The binder covered a largely hydrophobic stretch of β-sheet and its bordering loops on phytanoyl-CoA dioxygenase from a Latescibacteria bacterium. A helix of this 64-residue minibinder lay across the sheet, while its third strand paired with an exposed target strand.

Target sequence: MSQNALYTPPNPKAVADGPGGWHLDDLVHFPLPTHIPRHDPDIPLPCFVMQIFTPLTDVEEVKYGPTQVIPGSHYAGRRPEEQDHPMFDGNKTYSFLTRKRHAYMFNNQMWHRGAPNASDRTRLMAGVTYSKRFVSQKFYPFIDYHMPDHIWTDASPRLQRMLGRHEKGAYG

Starting binder: MDDFEFLESFLEAVEDIFESYKLDLEKFQSLGFSFIQKNINDRGLTELYFRNKKGQEVKLTIQL

Predicted complex (target, then binder):
């Protein structure tokens, strides 16, 4: 569990709901080749990392810079490319418009952003990230070749991906 | 209920949703959150409504 307070002051140059900032926080957990446009929605993908936020100030309009997601985009198997409100499977931007004692919780593989704070007041919120215990691949002391070679040579391609090995090197 | 007390209690209750994909209403109740209703909004996200001990509405919006 990781806890953060998020402080976003007004940006006088921001355009309400303007483009940019769409991302994933992590590597794509279930990548797809280009010719397959999405994972099968009838087969639930596991959620390895979840983010939960609760506002400490009201964020009731888009101009206050809410968190935004593209619903269902955790099935895309890829990062967002479009930065002017990407779409996935016909789904458009969803804004988490919230008051105190509201919270929201989403798969970190969803395309998301903090919308620009084009208001005249600071946005303050608490955020927490939960991960399954086996998701801990940020630090690869073994990518500087600490992991014994027999693990890599004996591991299947699937196991190598779970251990963080990539064809282009440890950081991909 | 102040913001930190809400955060700590609520996070303990929602952890099981992440671990088991189940909504443990008894755990929410024991932490001061009485379940009111579940809704799926027109964008396909799940909305869960609770009431805290002061009678205030608590809302959780989810997509996992």
């Amino acid at each position: 569990m990781s806890q953060n307070a998020l402080y976003t002051p007004p940006n006088p140059k921001a355009v309400a709901d303007g483009p940019g900032g769409w991302h994933l926080d992590d590597l794509v957990h279930f990548p797809l080749p280009t010719h397959i446009p999405r994972h099968d929605p009838d087969i639930p993908l596991p959620c390895f990392v979840m983010q939960i936020f609760t506002p400490l100030t009201d964020v009731e309009e888009v101009k206050y810079g809410p968190t935004q997601v593209i619903p269902g985009s955790h099935y895309a198997g890829r990062r967002p490319e479009e930065q002017d409100h990407p779409m996935f499977d016909g789904n458009k931007t969803y804004s988490f418009l919230t008051r105190k004692r509201h919270a929201y919780m989403f798969n970190n593989q969803m395309w998301h952003r903090g919308a620009p704070n084009a208001s005249d007041r600071t946005r303050l919120m608490a955020g927490v990230t939960y991960s399954k215990r086996f998701v801990s691949q940020k630090f690869y002391p073994f990518i500087d070749y600490h992991m014994p070679d027999h693990i890599w040579t004996d591991a299947s391609p699937r196991l190598q991906r779970m251990l963080g090995r990539h064809e282009k090197g440890a950081y991909g | 209920m102040d913001d930190f007390e809400f955060l700590e209690s609520f996070l303990e209750a929602v952890e099981d949703i992440f671990e088991s994909y189940k909504l443990d209403l008894e755990k929410f109740q024991s932490l001061g959150f009485s379940f009111i209703q579940k809704n799926i909004n027109d964008r396909g996200l799940t909305e869960l409504y609770f009431r805290n001990k002061k009678g205030q509405e608590v809302k959780l919006t989810i997509q996992l």

All structures and changes in binding were computed, and none was confirmed by measurement. Each round mutated the template, the best design up to that point.

## Round 1: D42N and Y49F

Neither the binder's loop residue Asp42 nor its second-strand Tyr49 touched the target steadily. The variant was predicted to bind about as tightly as the template, which was retained. Both replacements also stayed off the interface.

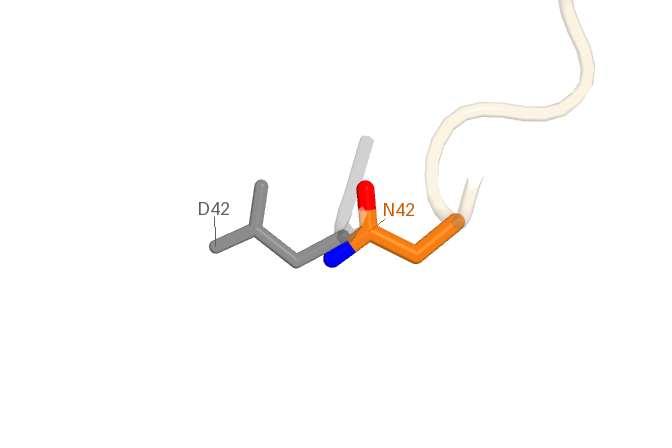
D42N, with no target residue near enough to draw; close-ups show old side chains gray, new ones orange and target residues blue. Here and below, any dashes link polar atoms that lie close in one sampled model; only those that persist from model to model count as bonds in the text.

## Round 2: F18M

The binder's helical Phe18 packed against target residues Cys47 to Met50 and Tyr130 to Lys132. The mutation left predicted affinity essentially unchanged and was not adopted. Methionine reached only the target's Met50, Tyr130 and Lys132, but its flexible hydrophobic chain apparently sufficed.

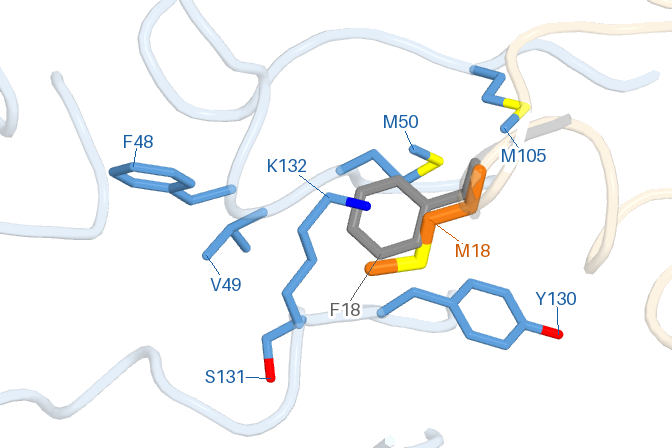
F18M beside target Met50, Tyr130 and Lys132.

## Round 3: R43L and L64M

In a binder loop, Arg43 hydrogen-bonded to the backbone of target Lys92 and Thr93. The binder's terminal Leu64 nestled among target Cys47, Met50, Met105 and Phe106. Predicted binding suffered, and the template stood. Leu43 lay against target Pro71 and Tyr94 without those hydrogen bonds, while Met64 packed only on Met50. Either loss could have been responsible.

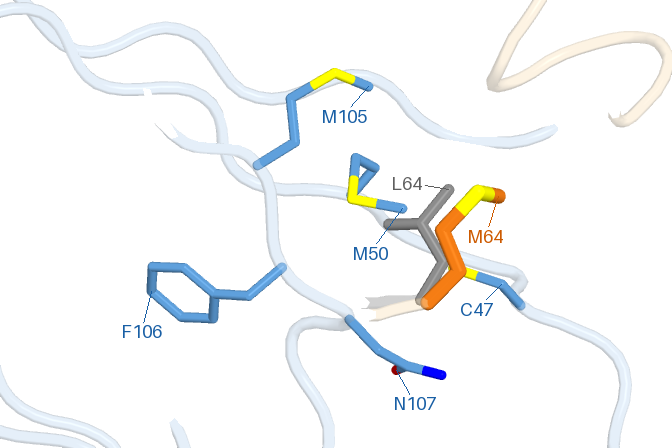
L64M among target Cys47, Met50, Met105 and Phe106.

## Round 4: E57K and L64A

The binder's third-strand Glu57 grazed target Arg101, and Leu64 filled its hydrophobic niche. The variant was predicted to bind far less tightly and was discarded. It could not be placed reliably on the target. Lysine may have repelled the arginine, and alanine may have left the niche empty.

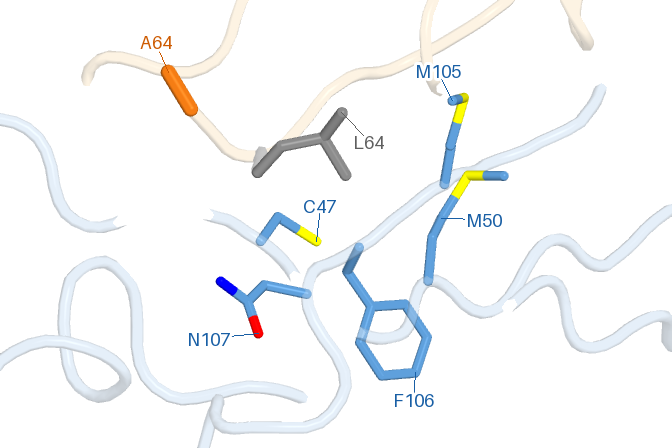
L64A overlaid on the template's pose, near target Cys47, Met50 and Met105.

## Round 5: L60E

Leu60, midway along the binder's third strand, rested on target Ala103, Tyr104 and Met105. The mutation sharply weakened predicted affinity and was dropped. No dependable binding mode emerged, probably because a carboxylate would give up its water on this nonpolar patch without finding a compensating charge.

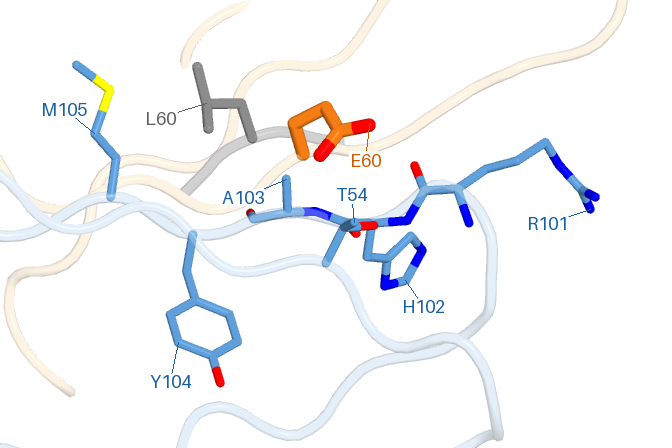
L60E overlaid on the template's pose, beside target Ala103, Tyr104 and Met105.

## Round 6: T61I and I62M

In the same binder strand, Thr61 touched target Phe96 and paired through its backbone with Ala103 and Met105. Its neighbour Ile62 packed on target Met105. Predicted binding improved, and the variant became the template. Ile61 kept the pairing and also reached target Tyr94, while Met62 stayed on Met105. Isoleucine plausibly suited the aromatic surface better than polar threonine, although neither mutation was tried alone.

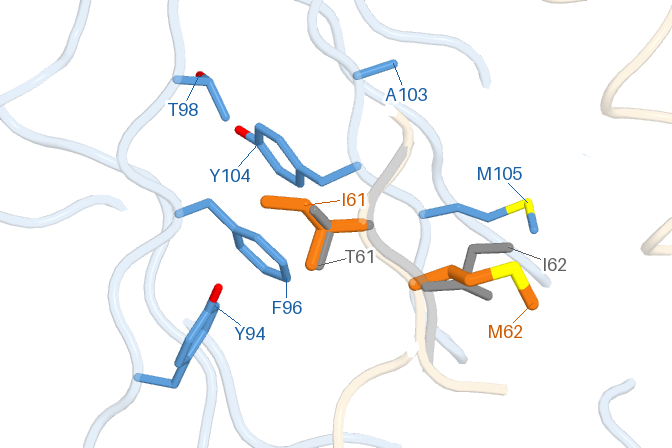
T61I and I62M near target Tyr94, Phe96 and Met105.

## Round 7: F18M and Q56R

The binder's Phe18 occupied its broad patch, and its third-strand Gln56 lay against target Arg101. The variant was predicted to bind much more weakly and was set aside. Met18 held only target Met50 and Tyr130, and Arg56 brought a positive charge close to Arg101. Since F18M alone had been tolerated on the earlier template, repulsion was the likelier cause.

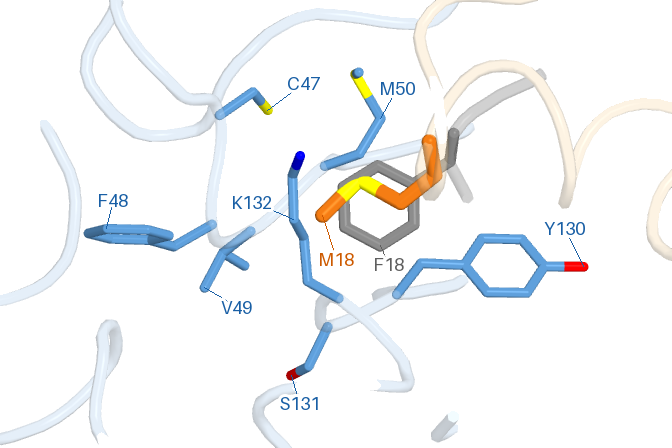
F18M near target Met50, Tyr130 and Lys132.

## Round 8: V14A and Y21N

The binder's helical Val14 packed on target Ile52 and Met105, and its loop residue Tyr21 hydrogen-bonded to the backbone of target Cys47. The pair raised predicted affinity, and both were carried forward. Ala14 only brushed its former partners, and Asn21 made no lasting contact, so the contacts did not explain the gain.

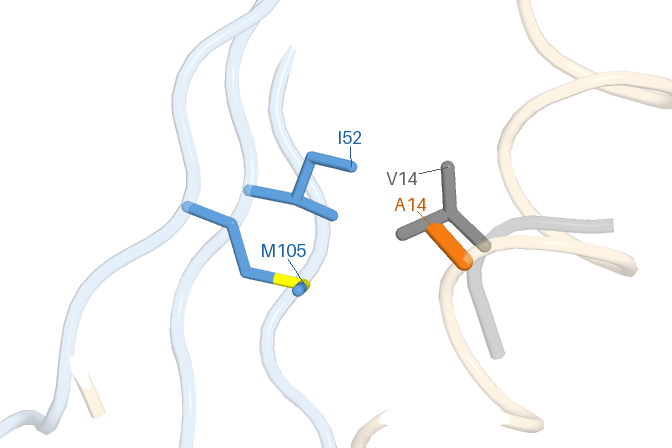
V14A facing target Ile52 and Met105.

## Round 9: Q56Y and L64Y

The binder's Gln56 touched target Arg101, while Leu64 supplemented its packing with a backbone hydrogen bond to target Asn107. Predicted binding declined, leaving the template in place. Tyr56 found no steady partner. Tyr64 lost the hydrogen bond and the contact with target Phe106, suggesting that the larger ring fitted awkwardly.

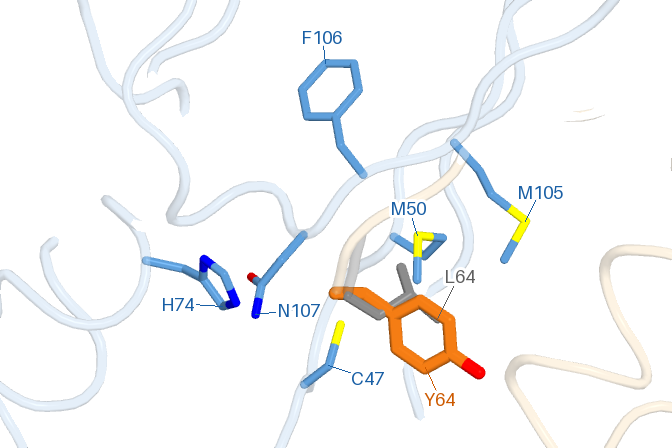
L64Y among target Cys47, Met50, Met105, Phe106 and Asn107.

## Round 10: M62I and L64Q

Binder residues Met62 and Leu64 both leaned on target Met105. The variant was predicted to bind less tightly and was not kept. The restored Ile62 still touched Met105, but Gln64 lost both Met105 and Phe106. A polar amide probably suited the niche poorly, though the reversion may also have contributed.

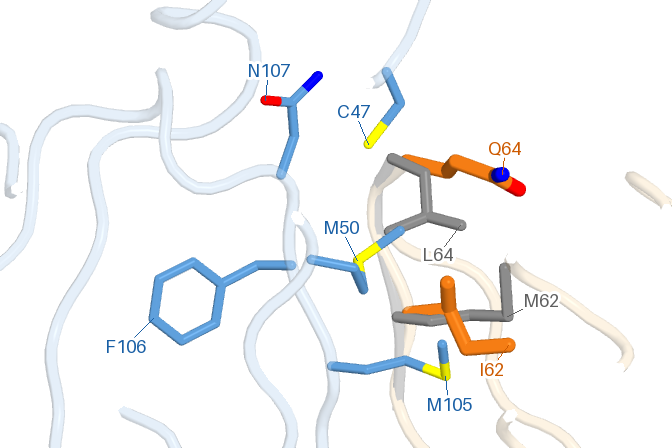
L64Q and M62I near target Cys47, Met50, Met105 and Phe106.

## Round 11: Q56Y and Q63I

The binder's Gln56 adjoined target Arg101. Its third-strand Gln63 hydrogen-bonded to the backbone of target Gly72, packed on His74 and Met110, and paired with Met105 and Asn107. The mutations greatly reduced predicted affinity and were dropped. Tyr56 stayed on Arg101. Ile63 reached target Pro71 and Phe106 but lost the bonds to Gly72 and Asn107, which the new packing may not have repaid.

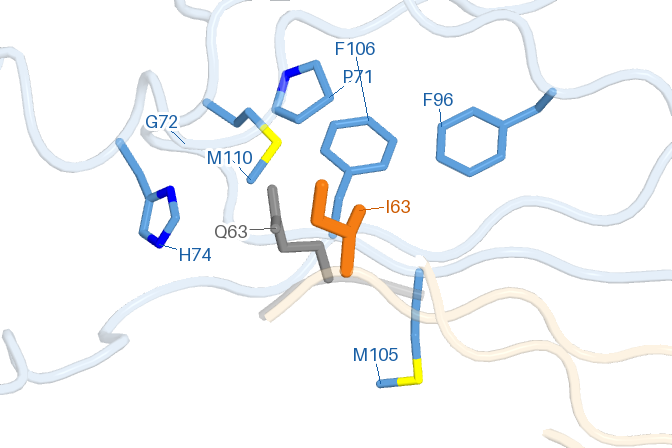
Q63I near target Pro71, Gly72, His74 and Met110.

## Round 12: F10L

Phe10, on the binder's helix, packed on target Ala103. Predicted binding improved, making this variant the template. Leu10 touched target Ile52 and Thr54 as well, and the binder's Leu11 gained a backbone hydrogen bond to target Tyr130. The smaller side chain apparently let the helix settle more snugly onto the sheet.

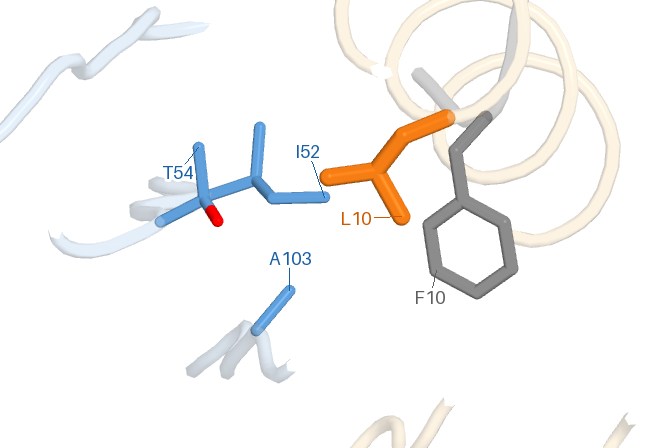
F10L against target Ile52, Thr54 and Ala103.

## Round 13: Q63E

The binder's Gln63 linked the backbone of target Gly72 to the paired strands. The variant was predicted to bind about as tightly, so the template remained. Glu63 reproduced the same contacts, suggesting that shape and polarity mattered more here than charge.

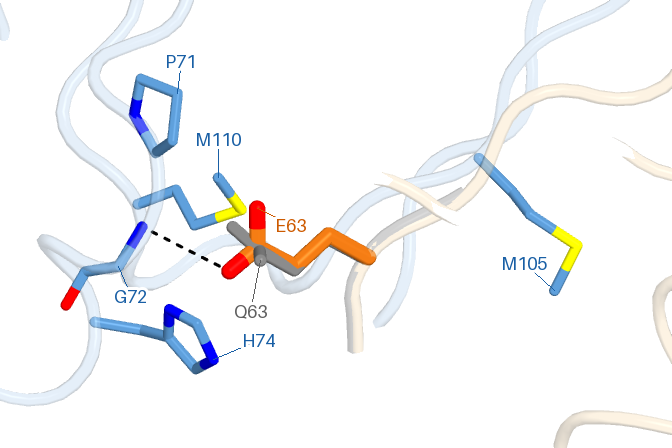
Q63E beside target Gly72, His74 and Met110.

## Round 14: E47T

Glu47, in the binder's second strand, only skimmed target Tyr94. The mutation made little difference to predicted affinity and was not adopted. Thr47 made no steady contact, consistent with a peripheral position.

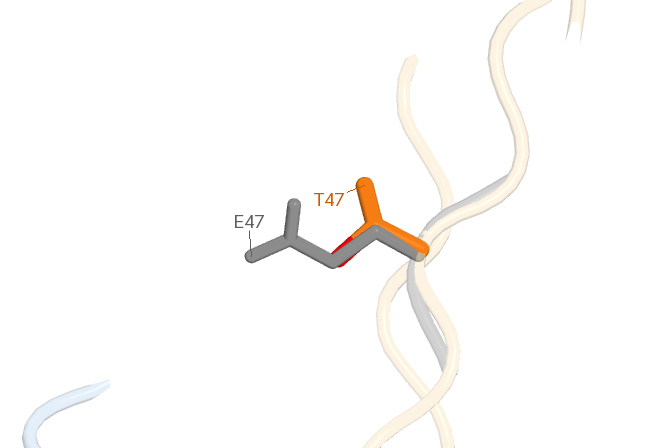
E47T, with the old binder overlaid on the new pose and no target residue near enough to draw.

## Round 15: F18A and L64D

The binder's Phe18 and Leu64 both packed against target Cys47 and Met50. Predicted binding suffered badly, and the template stood. Ala18 scarcely reached the target, and Asp64 lost steady contact altogether. Stripping hydrophobic bulk from both positions probably unseated this end of the interface.

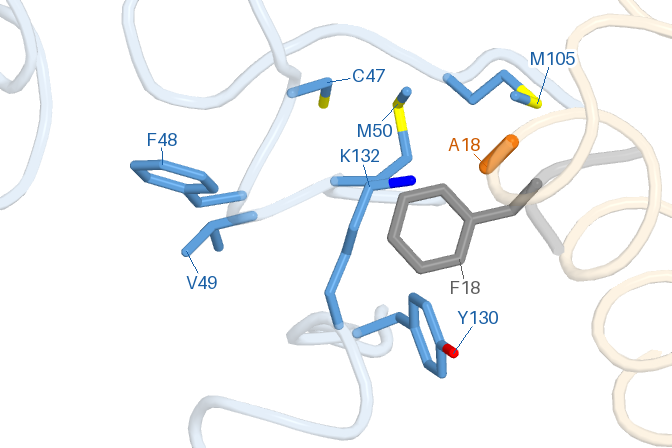
F18A near target Cys47, Met50, Tyr130 and Lys132.

## Round 16: F18M and K59H

The binder's Phe18 covered its usual patch. Its third-strand Lys59 packed on target His102 and paired with the backbone of Arg101 and Ala103. The variant was predicted to bind far less tightly and was discarded. Met18 kept part of its packing, but the binder shifted, with His59 pairing instead with target Ala103 and Met105. This slip in strand register pointed toward K59H, although that mutation was never isolated.

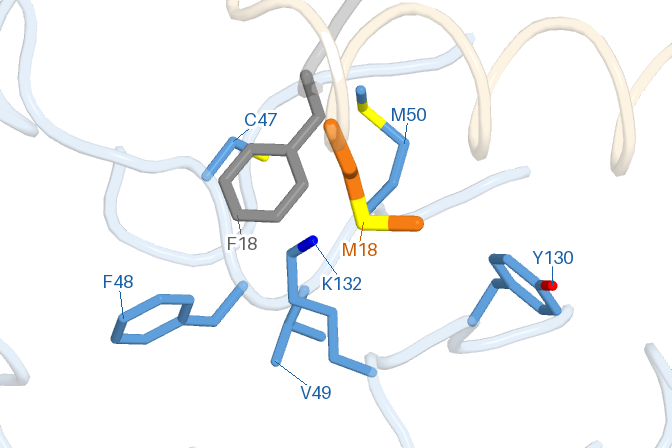
F18M near target Met50 and Tyr130, with the old binder overlaid on the new pose.

## Round 17: E47T and M62F

The binder's Glu47 grazed target Tyr94, and its Met62 rested on target Met105. The pair weakened predicted affinity and was not kept. Phe62 still touched Met105, but the binder's Ala14 lost its packing on target Ile52 and Met105. Because E47T alone had been neutral, the ring was the likely cause, perhaps by crowding the helix.

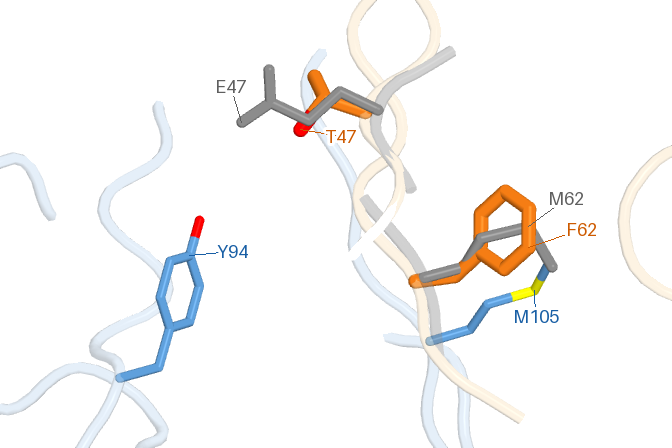
M62F and E47T with target Tyr94 and Met105.

## The resulting design

The best design came from round 12 and carried F10L, V14A, Y21N, T61I and I62M. It had a confidently modelled interface and was predicted to bind far more tightly than the starting binder.

Final binder: MDDFEFLESLLEAAEDIFESNKLDLEKFQSLGFSFIQKNINDRGLTELYFRNKKGQEVKLIMQL

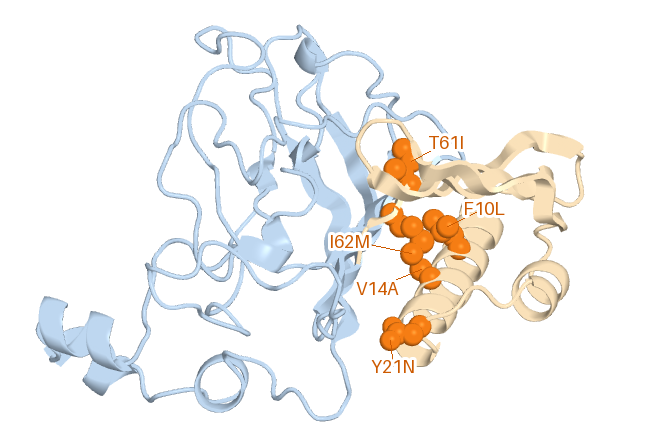
The final complex, with the target pale blue, the binder pale orange and the mutated side chains as orange spheres.

The predictions favored a binder whose residues 59 to 63 paired in register with the target strand from Arg101 to Asn107. Along that binder strand, they favored keeping Lys59, hydrophobic Leu60, the Ile61 and Met62 pair, and glutamine or glutamate at 63. Every variant that replaced the terminal Leu64 fared worse, though each carried another mutation.

On the binder's helix, the models preferred leucine to phenylalanine at 10, accepted alanine at 14, and favored a large hydrophobic side chain at 18, with phenylalanine the safer choice. Binder positions 42, 47 and 49 appeared tolerant. The changes to avoid were a negative charge at 60, a bulky ring at 62 and, less certainly, positive charge near target Arg101 or loss of the hydrogen bonds made by the binder's Arg43 and Gln63.